Client: The target is a bacterial UPF0122 protein, DHN18_01665, and the binder is a 90-residue miniprotein.

Target: MKNQTYRMTMLLDFYGEILTQRQREFFDLYYNEDLSLAEIAENYGISRQGVRDAIVRAETAMEELEDKTGLLKRFMRLREKIDAIEAAAAEIQKLNYRQYDNPELERLAGEIRTCAAALKE

Starting binder: GIKASIEKVGDKEIVELIDEDGKVIGEVEDDVDDDDDSEEIRKIKVIIKAIAKIILRYLRKGPLTEEEEKAIKELTDYFQFLVFRLRALR

In silico complex, binder last:
Amino acid sequence: MKNQTYRMTMLLDFYGEILTQRQREFFDLYYNEDLSLAEIAENYGISRQGVRDAIVRAETAMEELEDKTGLLKRFMRLREKIDAIEAAAAEIQKLNYRQYDNPELERLAGEIRTCAAALKE
Amino acid sequence: GIKASIEKVGDKEIVELIDEDGKVIGEVEDDVDDDDDSEEIRKIKVIIKAIAKIILRYLRKGPLTEEEEKAIKELTDYFQFLVFRLRALR
């Protein structure tokens, strides 16, 4: 998934409840279902510009709230730290396999990776 | 922390957000939405919408007092808690 699509999906997860039903539907169809503006417009019997305006308004509303709350930014920073921890544990496993073959090191690094994976779900 | 009070009045719901001192920091009226799976999920969604409306209302009115800044911080924390709780219930 591309980074822009991931950000839009996360905005919808955090702030989607603030949108009107139509805004939420158009946003979801465009970013998650990968429909074109023309396809959405045809399905709802309105112009392509009307669809685009609704999506832009939805994005603007969610970004205004994010600008004040910082919740998505905080979440993304936490995820970066969890990824770094997992990567370090993976490097420990590689070093251990190459040089030490120590079962306690394998167990401990594995537990760290399992915990990090659970935090990301 | 923040508490929420929900009251149904006809086809509307009135949500009050109340700080630790018992002060009402915001009140929002919204239409009743009947499409939720459970009463807990429905209440969480109503409160999330109310908090968002209150935060946006403060943001758009201009500079905030220290008291308002504190209220927004508490509302943001509660909002985050509810969003994650909602995701866990779905």
């Amino acid at each position: 998934m591309k980074n822009q699509t991931y950000r839009m999906t996360m905005l919808l997860d955090f702030y989607g409840e603030i949108l009107t039903q139509r805004q939420r539907e158009f946003f979801d169809l465009y970013y998650n279902e990968d429909l074109s503006l023309a396809e959405i417009a045809e399905n709802y019997g309105i112009s392509r510009q009307g669809v685009r305006d609704a999506i832009v308004r939805a994005e603007t509303a969610m970004e205004e709230l994010e600008d004040k709350t910082g919740l998505l930014k905080r979440f993304m920073r936490l995820r970066e730290k969890i990824d770094a921890i997992e990567a370090a544990a993976a490097e420990i496993q590689k070093l251990n396999y190459r040089q030490y073959d120590n079962p306690e090191l394998e167990r401990l690094a594995g537990e760290i990776r399992t915990c990090a994976a659970a935090l990301k779900e | 922390g923040i508490k929420a009070s929900i009251e149904k009045v006809g086809d509307k719901e009135i949500v009050e957000l109340i700080d630790e001192d018992g002060k009402v920091i915001g009140e929002v009226e919204d239409d009743v939405d009947d499409d939720d799976d459970s009463e807990e999920i429905r209440k969480i969604k109503v409160i999330i919408k109310a908090i968002a409306k209150i935060i946006l209302r403060y943001l758009r009115k201009g500079p905030l007092t220290e008291e308002e800044e504190k209220a927004i911080k508490e509302l943001t924390d509660y909002f985050q808690f509810l969003v994650f709780r909602l995701r866990a219930l779905r």

What is the site like?

Consultant: It is mostly helical. The target's Phe14, Tyr15, Ile18, Leu65 and Leu71 offer hydrophobic surface, accompanied by charged Asp13, Glu17, Glu64, Lys68 and Arg74. Two binder helices lie against it. None of these binders has been made or assayed, so all structures and binding effects are predictions.

Client: What does R90N do?

Consultant: Predicted affinity is lower. Arg90, the binder's last residue, forms a salt bridge with the target's Glu17. The mutant has no reliable pose, but a short, neutral asparagine cannot supply that charge, which probably explains the loss.

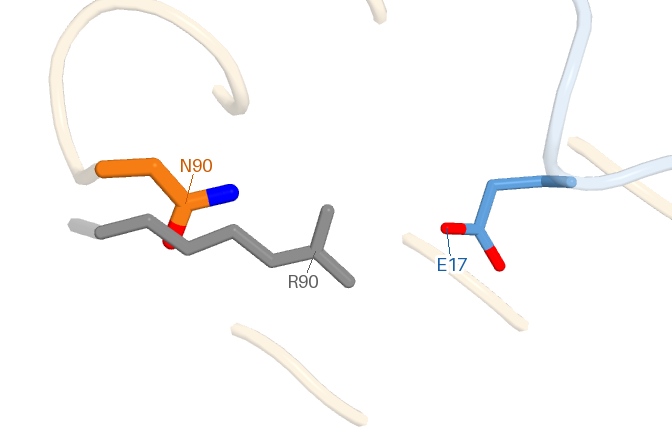
R90N is shown with target Glu17, the old side chain in gray, the new in orange and target residues in blue. Here and below, any dashes link polar atoms that lie close in one sampled model; the description keeps to bonds found in a majority of the models.

Client: And R60Y+L64F+R87Y+R90N?

Consultant: This is predicted to be strongly deleterious, and the pose is uncertain. Three arginines go, including those paired with target Glu64 and Glu17, so lost charge attraction is a plausible cause. The binder's loop residue Leu64 only grazes the target.

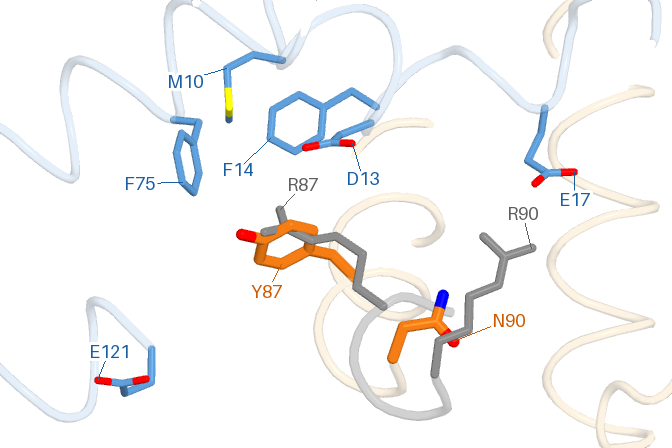
R87Y and R90N appear with target Met10, Asp13, Phe14, Glu17 and Phe75.

Client: What about K49I, in the first helix?

Consultant: Predicted affinity falls. The parent's Lys49 rests against target Glu17. With no trustworthy new pose, I can only infer that a flexible, positive side chain suits this acidic neighbor better than a branched hydrocarbon.

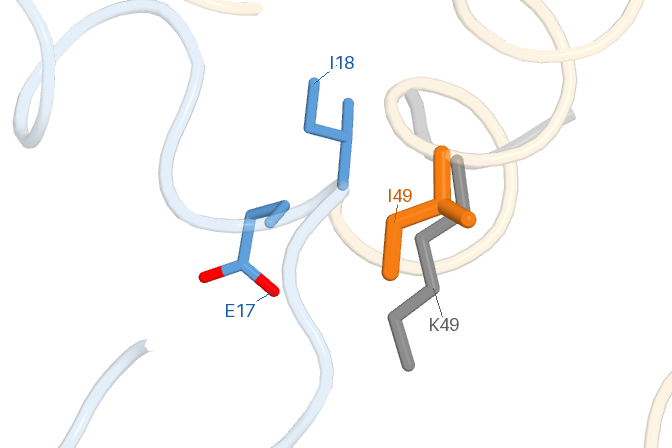
K49I is overlaid on the parent's pose beside target Glu17 and Ile18.

Client: How does L56F+E69R+F84Y fare?

Consultant: It is predicted to be deleterious. In the parent, Leu56 meets target Glu64 and Leu65, Phe84 meets Phe14 and Phe75, and binder Glu69 is peripheral. Added bulk may fit poorly, but the pose is too uncertain to tell.

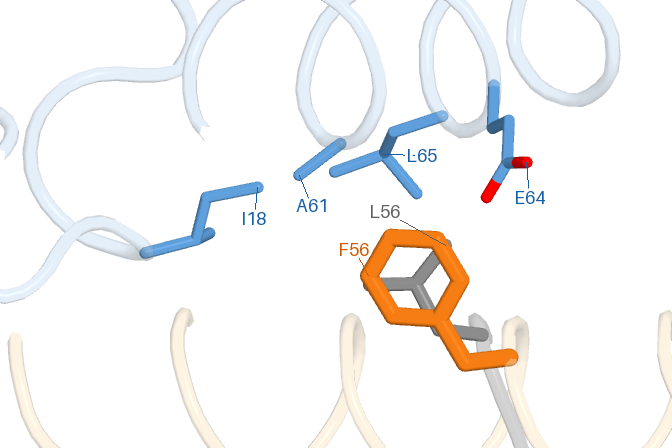
L56F is drawn with target Ile18, Ala61, Glu64 and Leu65.

Client: And S5T+D33K+I72L+Q80E?

Consultant: Predicted affinity is higher, and this becomes the parent. In the second helix, Glu80 turns glutamine's hydrogen bond with target Arg74 into a salt bridge while still touching Leu71. Leu72 keeps the contact with target Lys68, and binder positions 5 and 33 stay off the interface. The new charge pair is an appealing explanation, though no mutant isolates it.

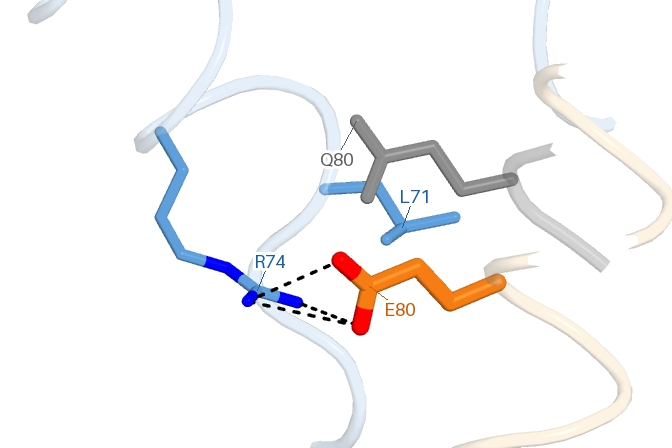
Q80E is shown with target Leu71 and Arg74.

Client: What happens with L59K+T76N+F84M?

Consultant: Predicted affinity is much lower, with no dependable pose. The parent's Leu59, Thr76 and Phe84 touch target Lys68, Thr69 and Phe14, respectively. Placing lysine against lysine may cause repulsion, although all three mutations remain suspects.

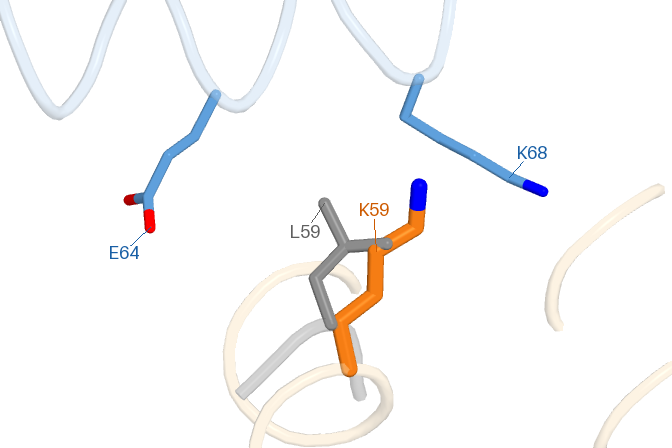
L59K is overlaid on the parent's pose near target Glu64 and Lys68.

Client: Take K45R+I48S+K49H+L72R.

Consultant: The combination is predicted to be very deleterious. Binder positions 45, 48 and 49 face target Glu17, with Lys45 forming a salt bridge. Arginine preserves that charge, but histidine largely gives up another, and Arg72 puts a positive group where leucine lies against target Lys68. Either might hurt; the pose is unresolved.

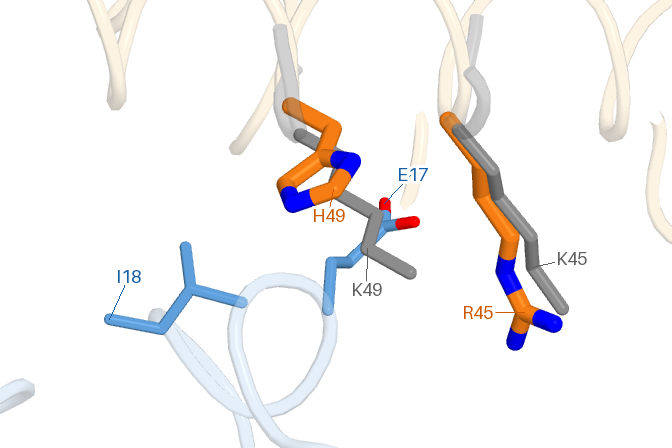
K45R and K49H appear beside target Glu17 and Ile18.

Client: And A52V+L56K+L59M+R90H?

Consultant: Predicted affinity drops sharply, and no clear pose emerges. Binder Ala52 sits against target Ile18 and Leu65, where valine may be crowded. Lys56 also brings charge toward Leu65, and His90 removes the arginine paired with Glu17.

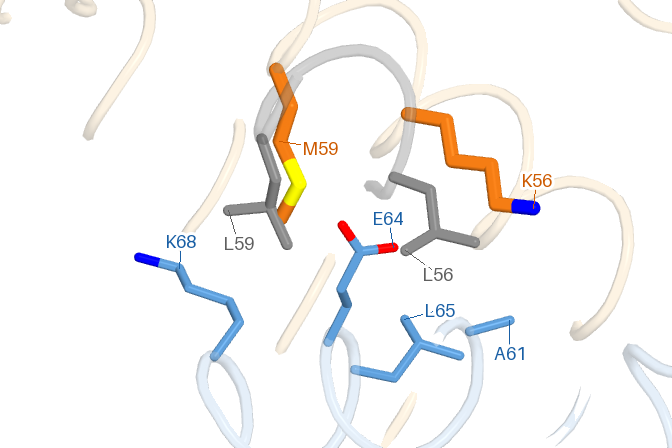
L56K and L59M are overlaid on the parent's pose with target Ala61, Glu64, Leu65 and Lys68.

Client: What of K45I+L72Y+E80D+L86M?

Consultant: It is predicted to be highly deleterious. Ile45 cannot keep lysine's salt bridge to target Glu17, and Asp80, one carbon shorter than glutamate, may fall short of target Arg74. Without a credible pose, these remain inferences.

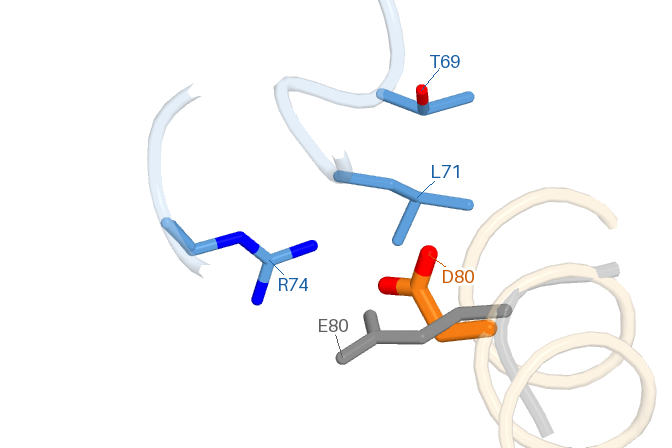
E80D is overlaid on the parent's pose near target Thr69, Leu71 and Arg74.

Client: How about A52L+E80R+L86I+R87V?

Consultant: Predicted affinity is far lower. Arg80 would face target Arg74 with like charge, Val87 gives up arginine's salt bridge to target Asp13, and Leu52 adds bulk by Ile18 and Leu65. The pose is unreliable, and any of these could contribute.

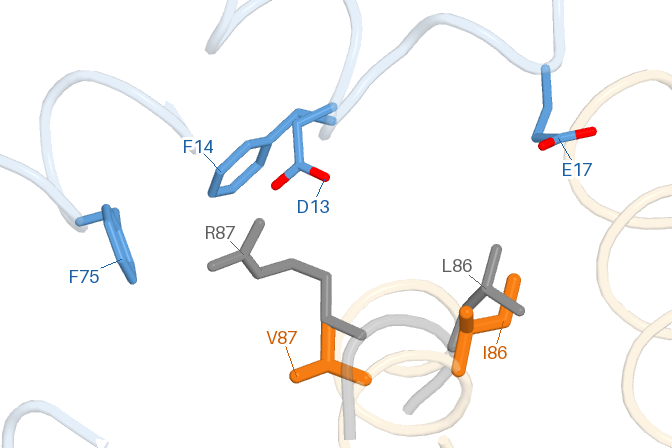
R87V and L86I are overlaid on the parent's pose with target Asp13, Phe14, Glu17 and Phe75.

Client: And K45E+L56M+L72M?

Consultant: A large fall in affinity is predicted, with the pose again in doubt. The methionines preserve hydrophobic character, whereas Glu45 replaces attraction to target Glu17 with likely repulsion, making it the leading suspect.

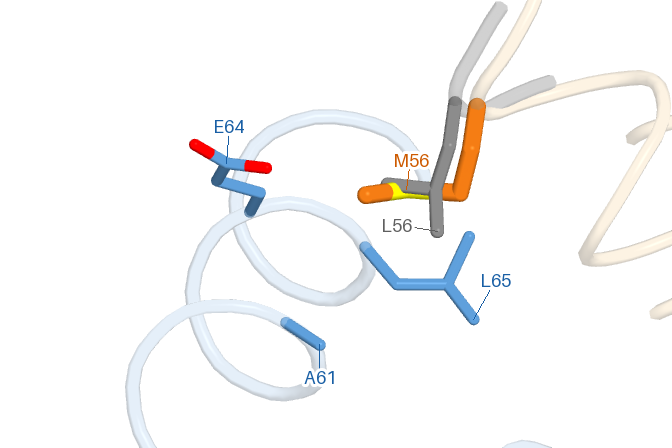
L56M is drawn with target Ala61, Glu64 and Leu65.

Client: What does A52G do?

Consultant: It is predicted to be beneficial and is carried forward. Glycine only brushes target Ile18 and Leu65, which alanine packs against. Elsewhere, binder Lys49 gains contact with target Glu17, Phe79 with Ile18, and Phe84 with Leu71. Glycine usually destabilizes helices, but removing the methyl group may let these surfaces settle together.

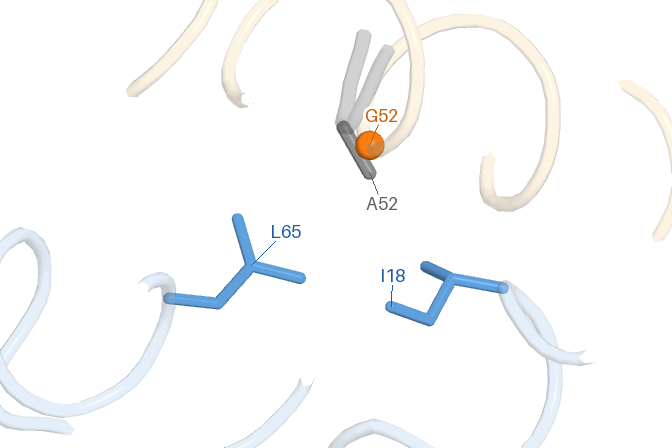
A52G is shown with target Ile18 and Leu65.

Client: And K53V+L59W+L72Y+V83M?

Consultant: Predicted affinity is much lower. Trp59 and Tyr72 still touch target Lys68, and the tyrosine adds a hydrogen bond to its backbone, while Val53 makes no lasting contact. However, Met83 keeps target Phe14 but loses Leu71, and binder Phe79 and Phe84 lose Ile18 and Leu71. The larger side chains seem to disturb the hydrophobic fit.

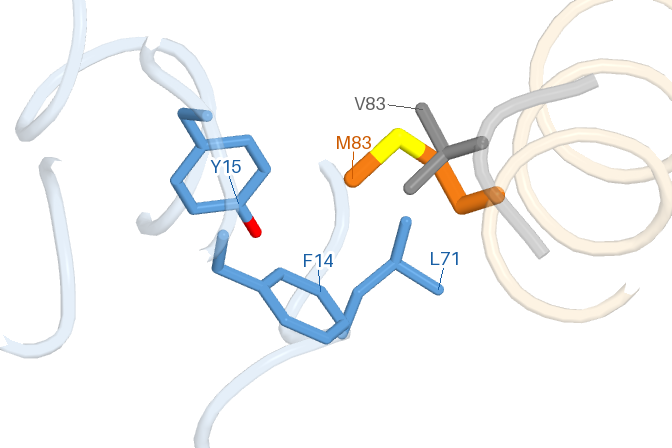
V83M appears with target Phe14, Tyr15 and Leu71.

Client: What about K45Y+L59R+F84M?

Consultant: This is predicted to be strongly deleterious and lacks a convincing pose. Tyr45 removes a positive charge beside target Glu17, while Arg59 adds one beside target Lys68. Both look unfavorable, and the effect of Met84 cannot be separated.

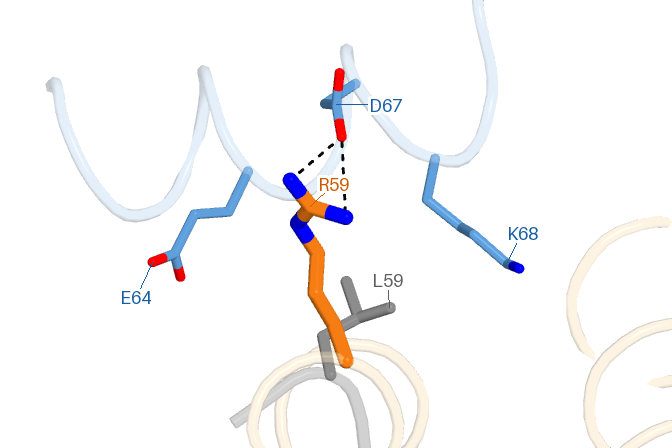
L59R is drawn with target Glu64, Asp67 and Lys68.

Client: And D31E+K53Q+F84M?

Consultant: Predicted affinity is higher, making this the new parent. Binder Glu31, in a strand, stays off the interface, and Gln53 just reaches target Ile18. Met84 keeps target Leu71 but loses Phe14. Binder Thr76 and Glu80 gain contacts with target Lys68 and Thr69, respectively, while Phe79 loses Leu71. These shifts don't clearly explain the gain, but methionine at 84 is evidently tolerated here.

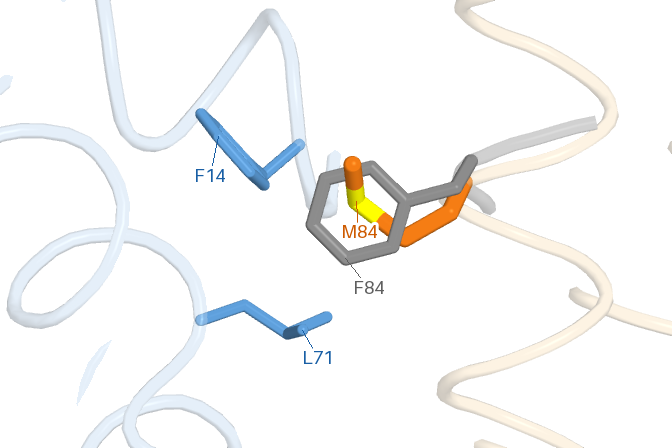
F84M is shown with target Phe14 and Leu71.

Client: How does L56I+L59Y+R87W do?

Consultant: Predicted affinity is far lower. Tyr59 gains a hydrogen bond to target Asp67, and Trp87 reaches target Phe75. But tryptophan forfeits the salt bridge to Asp13, Ile56 loses target Glu64, and binder Phe79 leaves Ile18. The added aromatic contact apparently fails to compensate.

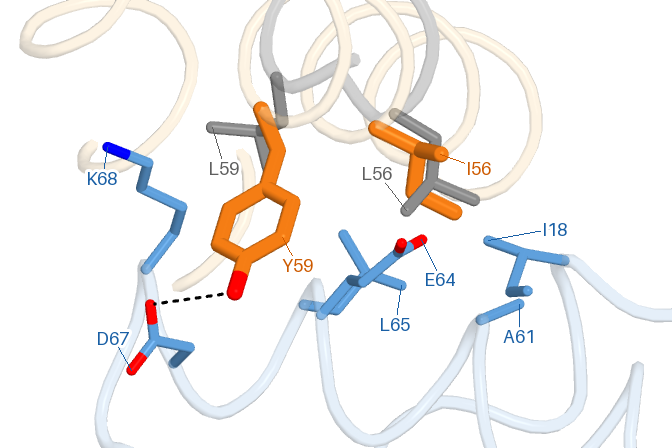
L56I and L59Y appear with target Ile18, Ala61, Glu64, Leu65, Asp67 and Lys68.

Client: And M84Y+L86D+R87W?

Consultant: It is predicted to be very deleterious, with no firm pose. Asp86 puts an acid where leucine touches target Glu17, and Trp87 again removes the partner of Asp13. Both plausibly clash with what this acidic edge prefers, while Tyr84 adds bulk by target Leu71.

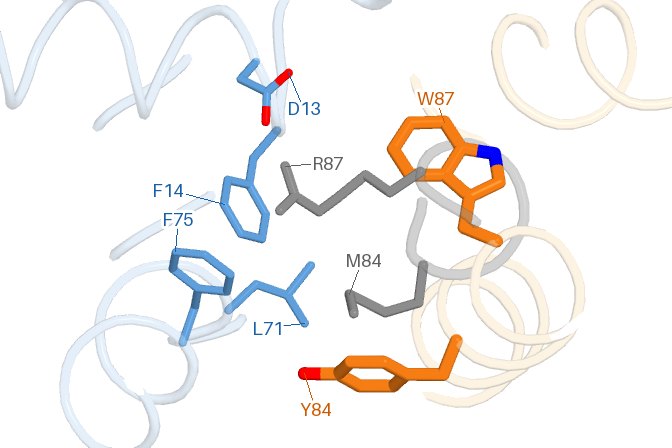
R87W and M84Y are overlaid on the parent's pose with target Asp13, Phe14, Leu71 and Phe75.

Client: What about K49L+E80M+M84I+R90Y?

Consultant: Predicted affinity falls steeply. In the parent, Lys49 lies against target Glu17 and Ile18, Glu80 pairs with Arg74, and Arg90 now pairs with Asp13, though close to like-charged Arg24. Losing all three binder charges is a likely cause, but the mutant's pose is uncertain.

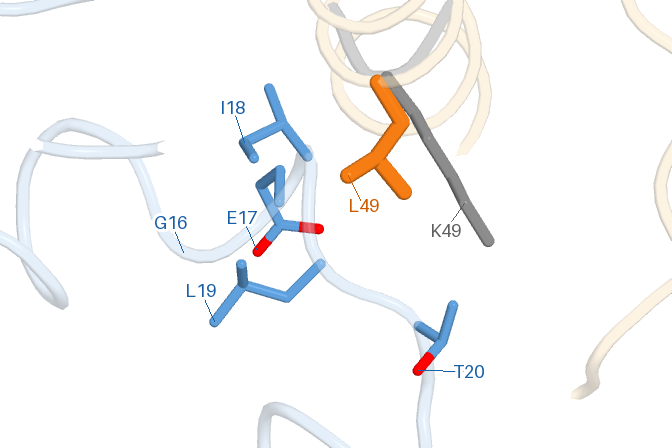
K49L is overlaid on the parent's pose near target Glu17, Ile18, Leu19 and Thr20.

Client: Which design comes out best?

Consultant: The one carrying S5T+D31E+D33K+A52G+K53Q+I72L+Q80E+F84M. Its predicted affinity is much higher than the starting binder's, and its interface is modelled with confidence.

Final binder: GIKATIEKVGDKEIVELIDEDGKVIGEVEDEVKDDDDSEEIRKIKVIIKAIGQIILRYLRKGPLTEEEEKALKELTDYFEFLVMRLRALR

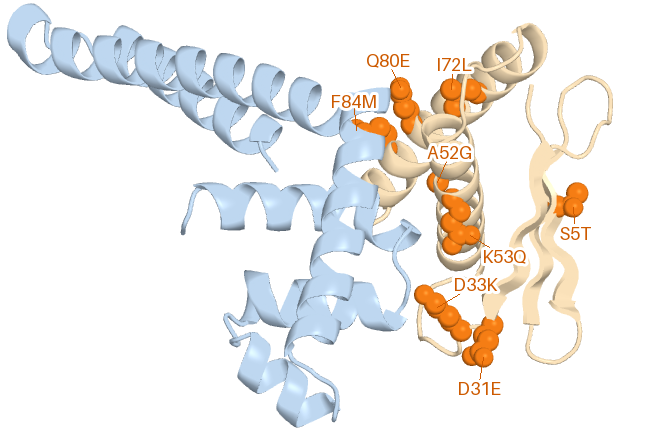
The final complex shows the target in pale blue and the binder in pale orange, with changed side chains as orange spheres.

Client: So what does this target want from a binder?

Consultant: The predictions favor a compact hydrophobic center with matched charges around it. Binder Ile55 and Leu56 cover target Leu65, while Phe79, Val83 and Met84 share Phe14, Tyr15, Ile18 and Leu71. Leucines at binder positions 59 and 72 suit the hydrocarbon stem of target Lys68, and position 52 does best as glycine.

Around that center, they favor binder Lys45 and Lys49 by target Glu17, Arg60 by Glu64, Arg87 and Arg90 by Asp13, and Glu80 by Arg74. They disfavor removing those charges, adding acids near target Glu17 or positive groups near Lys68, and putting large aromatics at binder positions 56, 59, 72 or 87. Only A52G, K49I and R90N are assessed alone, so the other preferences are less certain.